Mutating a minibinder against a bacterial nucleotidyltransferase domain

A helical tyrosine, with an arginine beside it and a hydrophobic loop just beyond, marked the binding site on the target, a bacterial polymerase beta nucleotidyltransferase domain-containing protein. The binder was an 84-residue helical minibinder.

Target sequence: MKPLVHAALKVKDRKAIEAAANLLRRDFPVEHVILYGSKATGADDAESDIDLLVLTARPLGWKERNAITDALFDLELEYGVVISTLVVPTREWDEGRYAILPIRDEVDRYGVAA

Starting binder sequence: MLLKLKKKYGNKESFEAYKEYKKLKTSLYYLIEYFASVDDEEEKAVLLAIVDQYEQMIKVMKKFPGIDASFYENQAEKLKKRLQ

Here is the predicted structure of the unmutated complex.
């Protein structure tokens, strides 16, 4: 999986992704943050979302899940970006039903470790 | 964020379409997150709901010039093919 420093990203997007990943690992039970979608492949435009896969050490309740969205909203305002998160326990991503979903192939092939 | 996006799109219809797109994307992601916990009996029904959510989102995106739906079209087509 390609590291963030090797991705062809605008400075604003890279800083926003780094800030988001650091916040998530600091304040939540987040093990990995992976950029996917158009910003990961370079097929983005200036208004494309930053799509983040957030792999957690355990399942999150709805209150914790909403707290992630709320915390990232402040970063969205600070950096002028839109961040969308897909939050999945690492075990379910690795060993669960996600192999049938084409998004799993997308992340495996083009994902960028944040 | 909403004010900046409203300026970018230049008219009310494009801005409302963008808001609708974001709502549909949020719903899609929550449905994909839910998929982690479904059992064998629910699996096909939830996968079909995911396809339907992709298709609704694509329909909204295609109403407006400058929005590229190709990523979601590819994802939906691959999933539909796997379900046949």
């Amino acid at each position: 999986m390609k590291p963030l420093v090797h991705a062809a990203l605008k400075v604003k997007d890279r800083k926003a992704i780094e800030a988001a990943a650091n916040l998530l690992r600091r304040d939540f039970p987040v093990e990995h943050v992976i950029l996917y979608g158009s910003k990961a492949t370079g097929a983005d435009d200036a208004e494309s979302d930053i799509d983040l896969l957030v792999l957690t050490a355990r399942p999150l309740g709805w209150k914790e899940r909403n707290a992630i969205t709320d915390a990232l909203f402040d970063l969205e305002l600070e950096y002028g970006v839109v961040i969308s998160t897909l939050v999945v326990p690492t075990r379910e991503w690795d060993e669960g039903r996600y192999a049938i979903l084409p998004i799993r192939d997308e992340v495996d092939r083009y994902g960028v470790a944040a | 964020m909403l004010l900046k996006l409203k300026k970018k799109y230049g008219n009310k219809e494009s801005f409302e379409a963008y808001k609708e797109y974001k709502k549909l994307k949020t719903s899609l992601y929550y449905l994909i997150e839910y998929f982690a916990s479904v059992d064998d009996e629910e699996e096909k029904a939830v996968l079909l709901a995911i396809v339907d959510q992709y298709e609704q989102m694509i329909k909204v995106m295609k109403k407006f010039p400058g929005i590229d739906a190709s990523f979601y079209e590819n994802q939906a087509e691959k999933l539909k093919k796997r379900l046949q």

All structures and effects described here came from computation, not from experiment. Binder helix 2 lay across that tyrosine, Y98, and the target's strand residues S84 to V87. Helix 3 met target R97 and I100, and helix 4 met target L101 to E106. Every mutation was made in the binder, and each variant was compared with the parent sequence, the best design up to that point.

Carrying F to H at position 35 (helix 2) and E to A at position 43 (helix 3), the first variant was predicted to attach far less firmly. The phenylalanine had rested against target R97, Y98, I100 and L101, whereas the more polar histidine kept only R97. Alanine gave up the glutamate's salt bridge to R97. Either loss could have contributed.

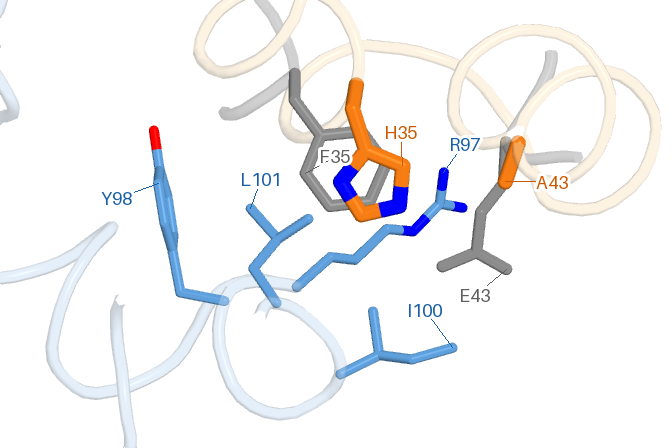
F35H and E43A near target R97, Y98, I100 and L101, with old side chains gray, new ones orange and target residues blue. Here and below, any dashes link polar atoms that lie close in one sampled model; the text counts only contacts that most of the models share.

With E to I at position 33, F to Y at 35, L to A at 79 and R to Y at 82, the binder was expected to bind much less readily. It could not be placed reliably on the target. In the parent sequence, E33 had paired with target R65, while L79 and R82 in helix 4 had covered target P102, so several supports changed at once.

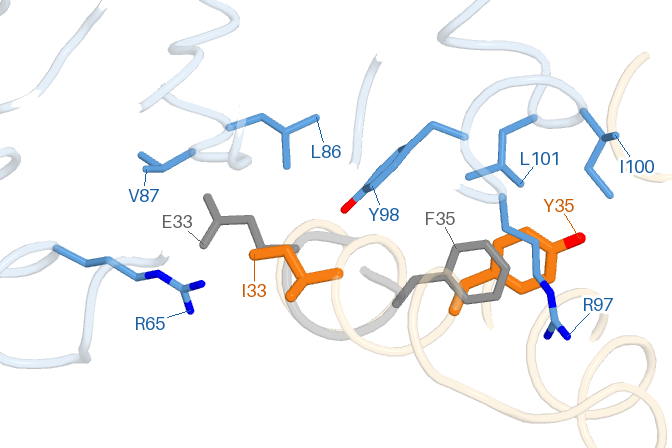
E33I and F35Y with target R65, L86, V87 and R97 to L101.

The predicted effect of K to M at position 22 and F to L at 35, both in helix 2, was neutral. The lysine had only grazed target V82, and methionine made no lasting contact. Leucine kept target R97, Y98 and L101 but not I100, suggesting that this hydrophobic patch did not require a ring.

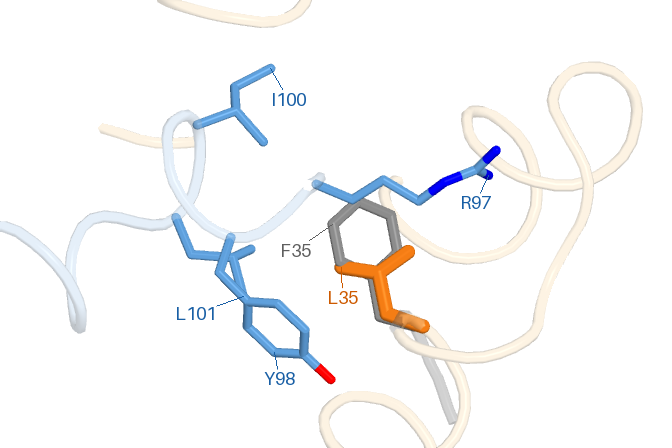
F35L beside target R97, Y98, I100 and L101.

The variant with K to Y at position 8 (helix 1) and K to R at 22 was modelled as likely to bind about as tightly as the parent sequence. Neither residue at position 8 engaged the target, and arginine, like lysine, only brushed target V82.

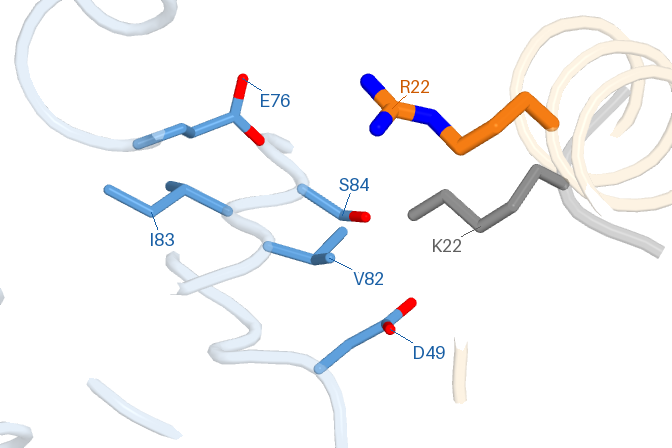
K22R near target D49, V82 and S84.

The computed verdict on L to I at position 5 and K to R at 8, both in helix 1, was unchanged binding. Position 5 stayed clear of the target. The arginine reached target E47, but without a salt bridge or any evident benefit.

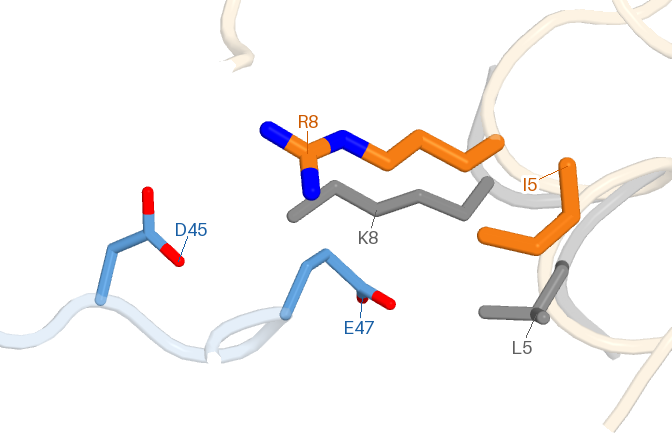
K8R and L5I near target D45 and E47.

Carrying F to L at position 35 and E to F at 43, the binder was predicted to attach more firmly. Leucine lay against target Y98 and L101 and made a backbone hydrogen bond with R97. Phenylalanine replaced the salt bridge to R97 with nonpolar contact, which an arginine's long chain and flat tip can accommodate. Since the same leucine had appeared in a neutral variant, the ring or the combination probably supplied the gain. This variant became the parent sequence.

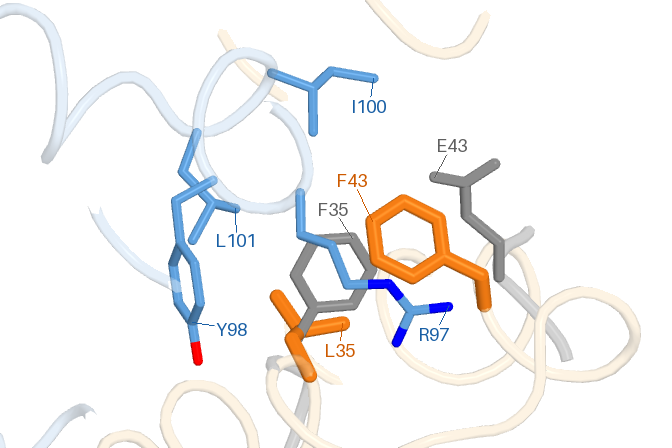
F35L and E43F with target R97, Y98, I100 and L101.

With I to F at position 32 (helix 2), F to M at 43, Y to W at 72 and R to Q at 82 (both helix 4), the binder was expected to bind much less readily. F32 touched more of the target, adding L101 and I103, but lacked the backbone hydrogen bond to Y98. M43 still met target R97, and W72 stayed marginal. Q82 lost the salt bridge to target D105 and the packing against I100 and P102, which may have outweighed the added contacts.

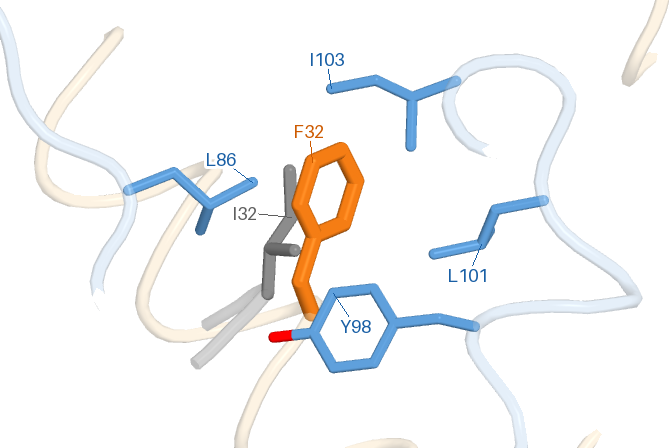
I32F among target L86, Y98, L101 and I103.

The predicted effect of L to F at position 35 and L to R at 83 (helix 4) was strongly negative. The restored phenylalanine gained target I100 but lost Y98 and the hydrogen bond to R97. Arginine lost the leucine's faint contact with I100. These modest shifts did not fully explain so large a drop.

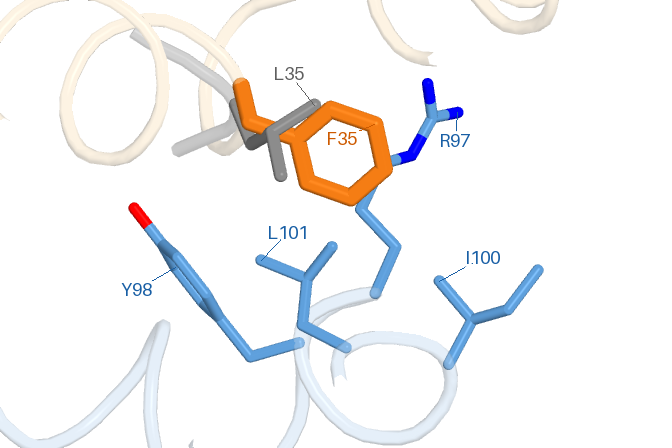
L35F beside target R97, Y98, I100 and L101.

The variant with Y to N at position 21, K to N at 25, Y to F at 29 and I to L at 32, all in helix 2, was modelled as likely to bind far less tightly. No dependable complex emerged. Y21 had hydrogen-bonded to target D49, K25 had formed salt bridges with D49 and D51, and Y29 had hydrogen-bonded to Y36 and D51. Removing the charge and hydroxyls plausibly dismantled this polar network.

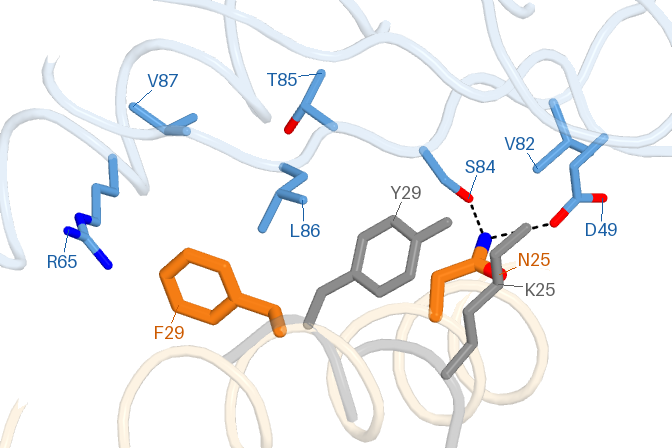
Y29F and K25N near target D49 and S84 to V87.

The computed verdict on K to L at position 8 and L to P at 47 (helix 3) was reduced binding. Position 8 remained out of contact. Binder L47 had leaned on target I100, and proline, which also tends to disrupt helices, lost that contact, making it the likelier cause.

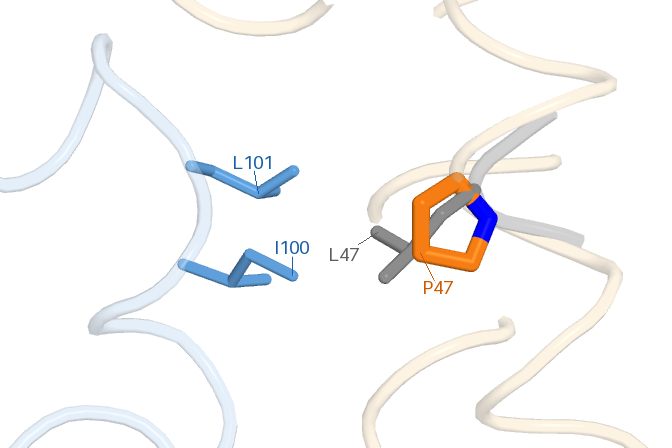
L47P near target I100 and L101.

Carrying E to I at position 33, L to F at 35, A to I at 36 and L to M at 83, the binder was predicted to attach far less firmly. Its placement was too uncertain to read contacts. A36, in helix 2, had sat against target E92 and Y98, where a branched side chain might not fit, and isoleucine at 33 could offer no side-chain hydrogen bond.

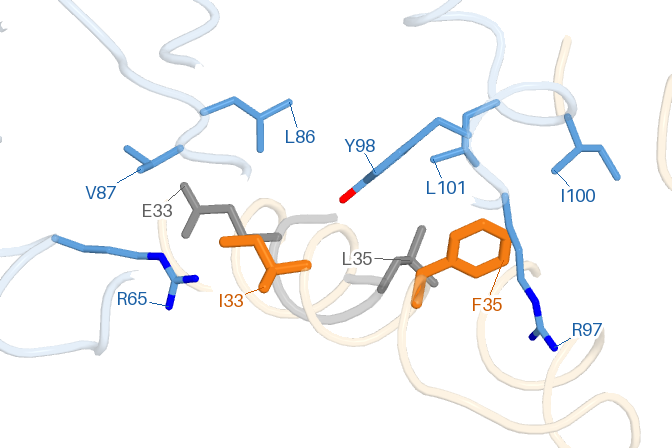
E33I and L35F with target R65, L86, V87 and R97 to L101.

With F to S at position 43 and L to Y at 83, the binder was expected to bind much less readily. Serine still touched target R97 but offered far less surface than a ring. Tyrosine made no lasting contact, and the neighbouring binder R82 lost its hold on target P102. Either mutation could have been responsible.

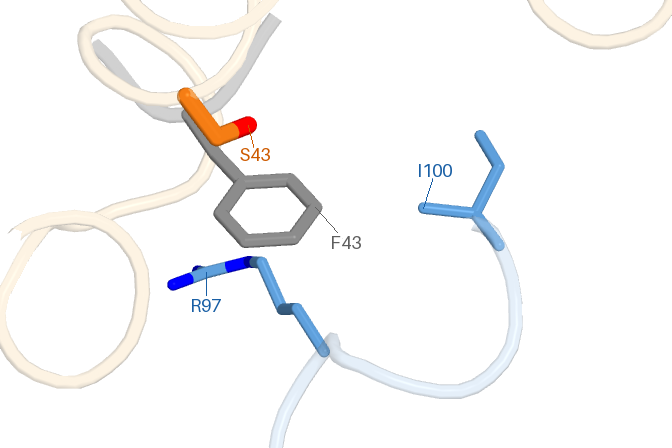
F43S near target R97 and I100.

The predicted effect of K to L at position 8 and S to F at 37 (helix 2) was neutral. Leucine again made no contact. The serine had skimmed target R97, while the ring reached target P59, but binder K25 lost a hydrogen bond to target S84. Gains and losses may have cancelled.

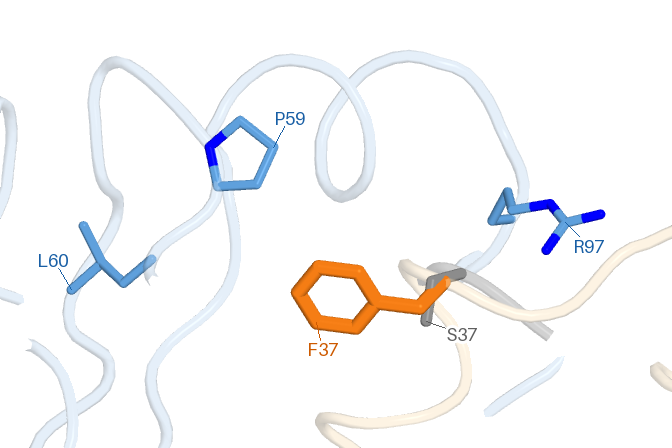
S37F near target P59, L60 and R97.

The variant with I to V at position 32, L to E at 35, L to F at 47 and I to H at 67 (a loop) was modelled as likely to bind far less tightly. It found no reliable position on the target. Valine shortened a side chain that had met target L86 and Y98, and glutamate put a charge where leucine had faced Y98 and L101. Both were plausible liabilities, though neither was tested alone.

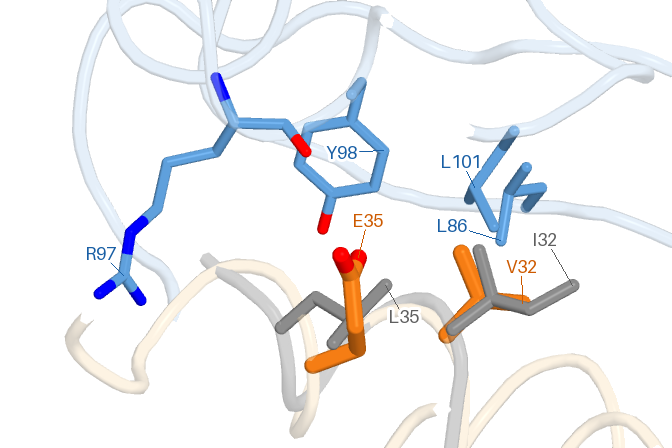
L35E and I32V, overlaid on the parent sequence's pose, with target L86, R97, Y98 and L101.

The computed verdict on L to R at position 5 and E to S at 33 was unchanged binding. Serine gave up the salt bridge to target R65 and the packing against R65, L86 and V87, yet kept the hydrogen bonds to the V87 backbone and to Y98. The previously uninvolved position 5 gained a salt bridge to target E47, which may have compensated.

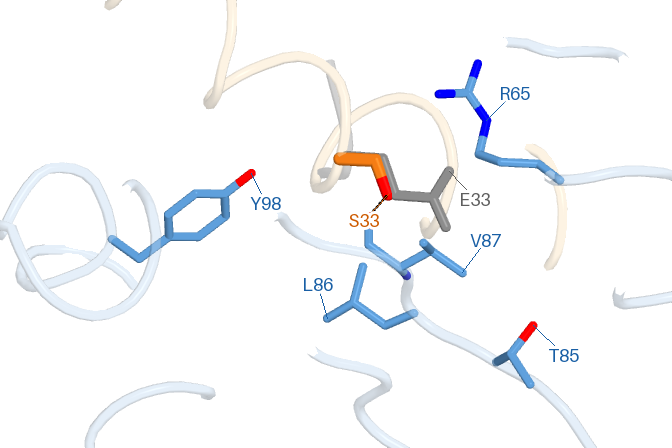
E33S with target R65, L86, V87 and Y98.

Carrying I to M at position 32, D to N at 39, F to R at 64 and F to Y at 71, the binder was predicted to attach more firmly. Flexible methionine kept target L86 and the backbone hydrogen bond to Y98, while trading packing against Y98 for L101. In the binder's loops, N39 remained marginal to target R97, and R64 made a salt bridge with target E47 where phenylalanine had made no contact. In helix 4, Y71 added a hydrogen bond to target E106. The credit could not be divided, and all four mutations passed into the new parent sequence.

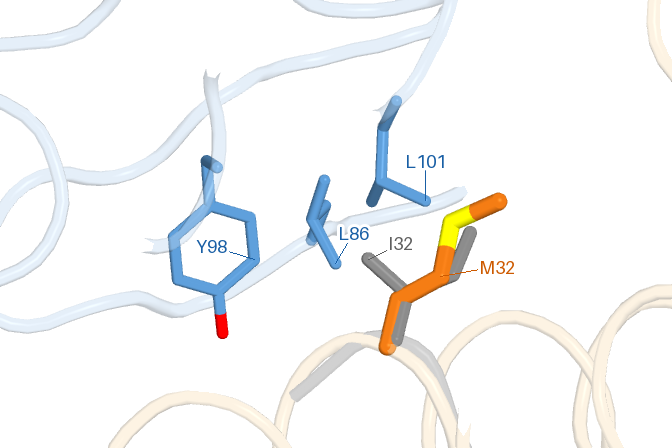
I32M among target L86, Y98 and L101.

With Y to H at position 9 (a loop), Y to R at 18 (helix 2), K to Q at 25 and L to Y at 83, the binder was expected to bind much less readily. The complex could not be modelled with confidence. Y9 had hydrogen-bonded to target E47, and Y18 had only grazed target V82. Neutral glutamine could not replace the lysine's salt bridges to target D49 and D51, one possible cause.

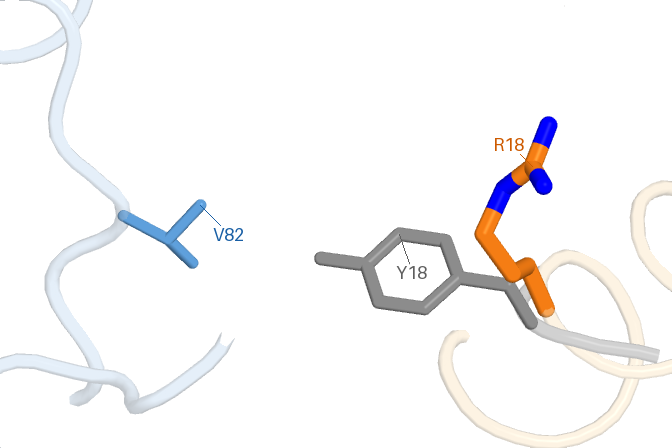
Y18R, overlaid on the parent sequence's pose, beside target V82.

The predicted effect of Y to N at position 9, L to F at 35, R to K at 64 and L to K at 83 was strongly negative. No trustworthy binding arrangement was found. Y9 and R64 had both held target E47, and the shorter replacements may have reached it poorly, but the changes at 35 and 83 were equally suspect.

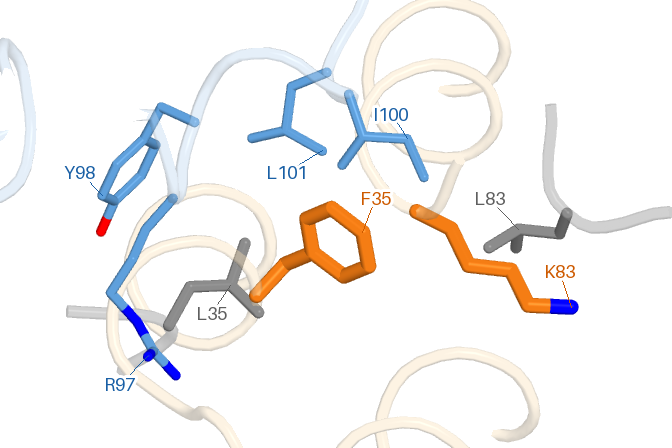
L35F and L83K, overlaid on the parent sequence's pose, with target R97, Y98, I100 and L101.

The best design overall combined I32M, F35L, D39N, E43F, F64R and F71Y. It had a confidently modelled interface and was predicted to bind better than the starting binder.

Final binder sequence: MLLKLKKKYGNKESFEAYKEYKKLKTSLYYLMEYLASVNDEEFKAVLLAIVDQYEQMIKVMKKRPGIDASYYENQAEKLKKRLQ

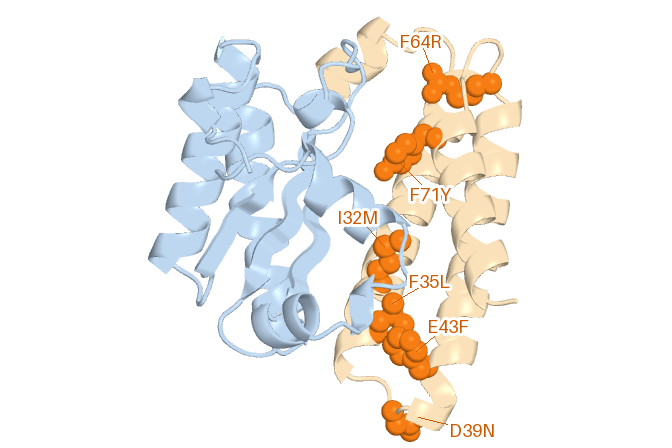
The final complex, with the target pale blue, the binder pale orange and side chains that differ from the start as orange spheres.

The predictions favored a hydrophobic centre over target L86 and R97 to L101: methionine at binder position 32, leucine at 35 and 47, alanine at 36 and phenylalanine at 43, with L79 covering target L101 and P102. Around it, they favored partners for the target's acidic residues: K25 and Y29 for D49 and D51, Y9 and R64 for E47, Y71 for E106 and R82 for D105. Position 33 accepted glutamate or serine, both able to hydrogen-bond to the backbone of target V87, while positions 5, 8, 22 and 37 tolerated the substitutions seen in neutral variants.

The predictions disfavored variants with polar residues at 35, isoleucine at 33, small residues at 43, proline at 47, or no positive charge at 25 or 82. Every variant that replaced binder L83 also fared much worse, although that leucine hardly met the target. Because mutations always came in groups, these preferences remained inferences rather than isolated effects.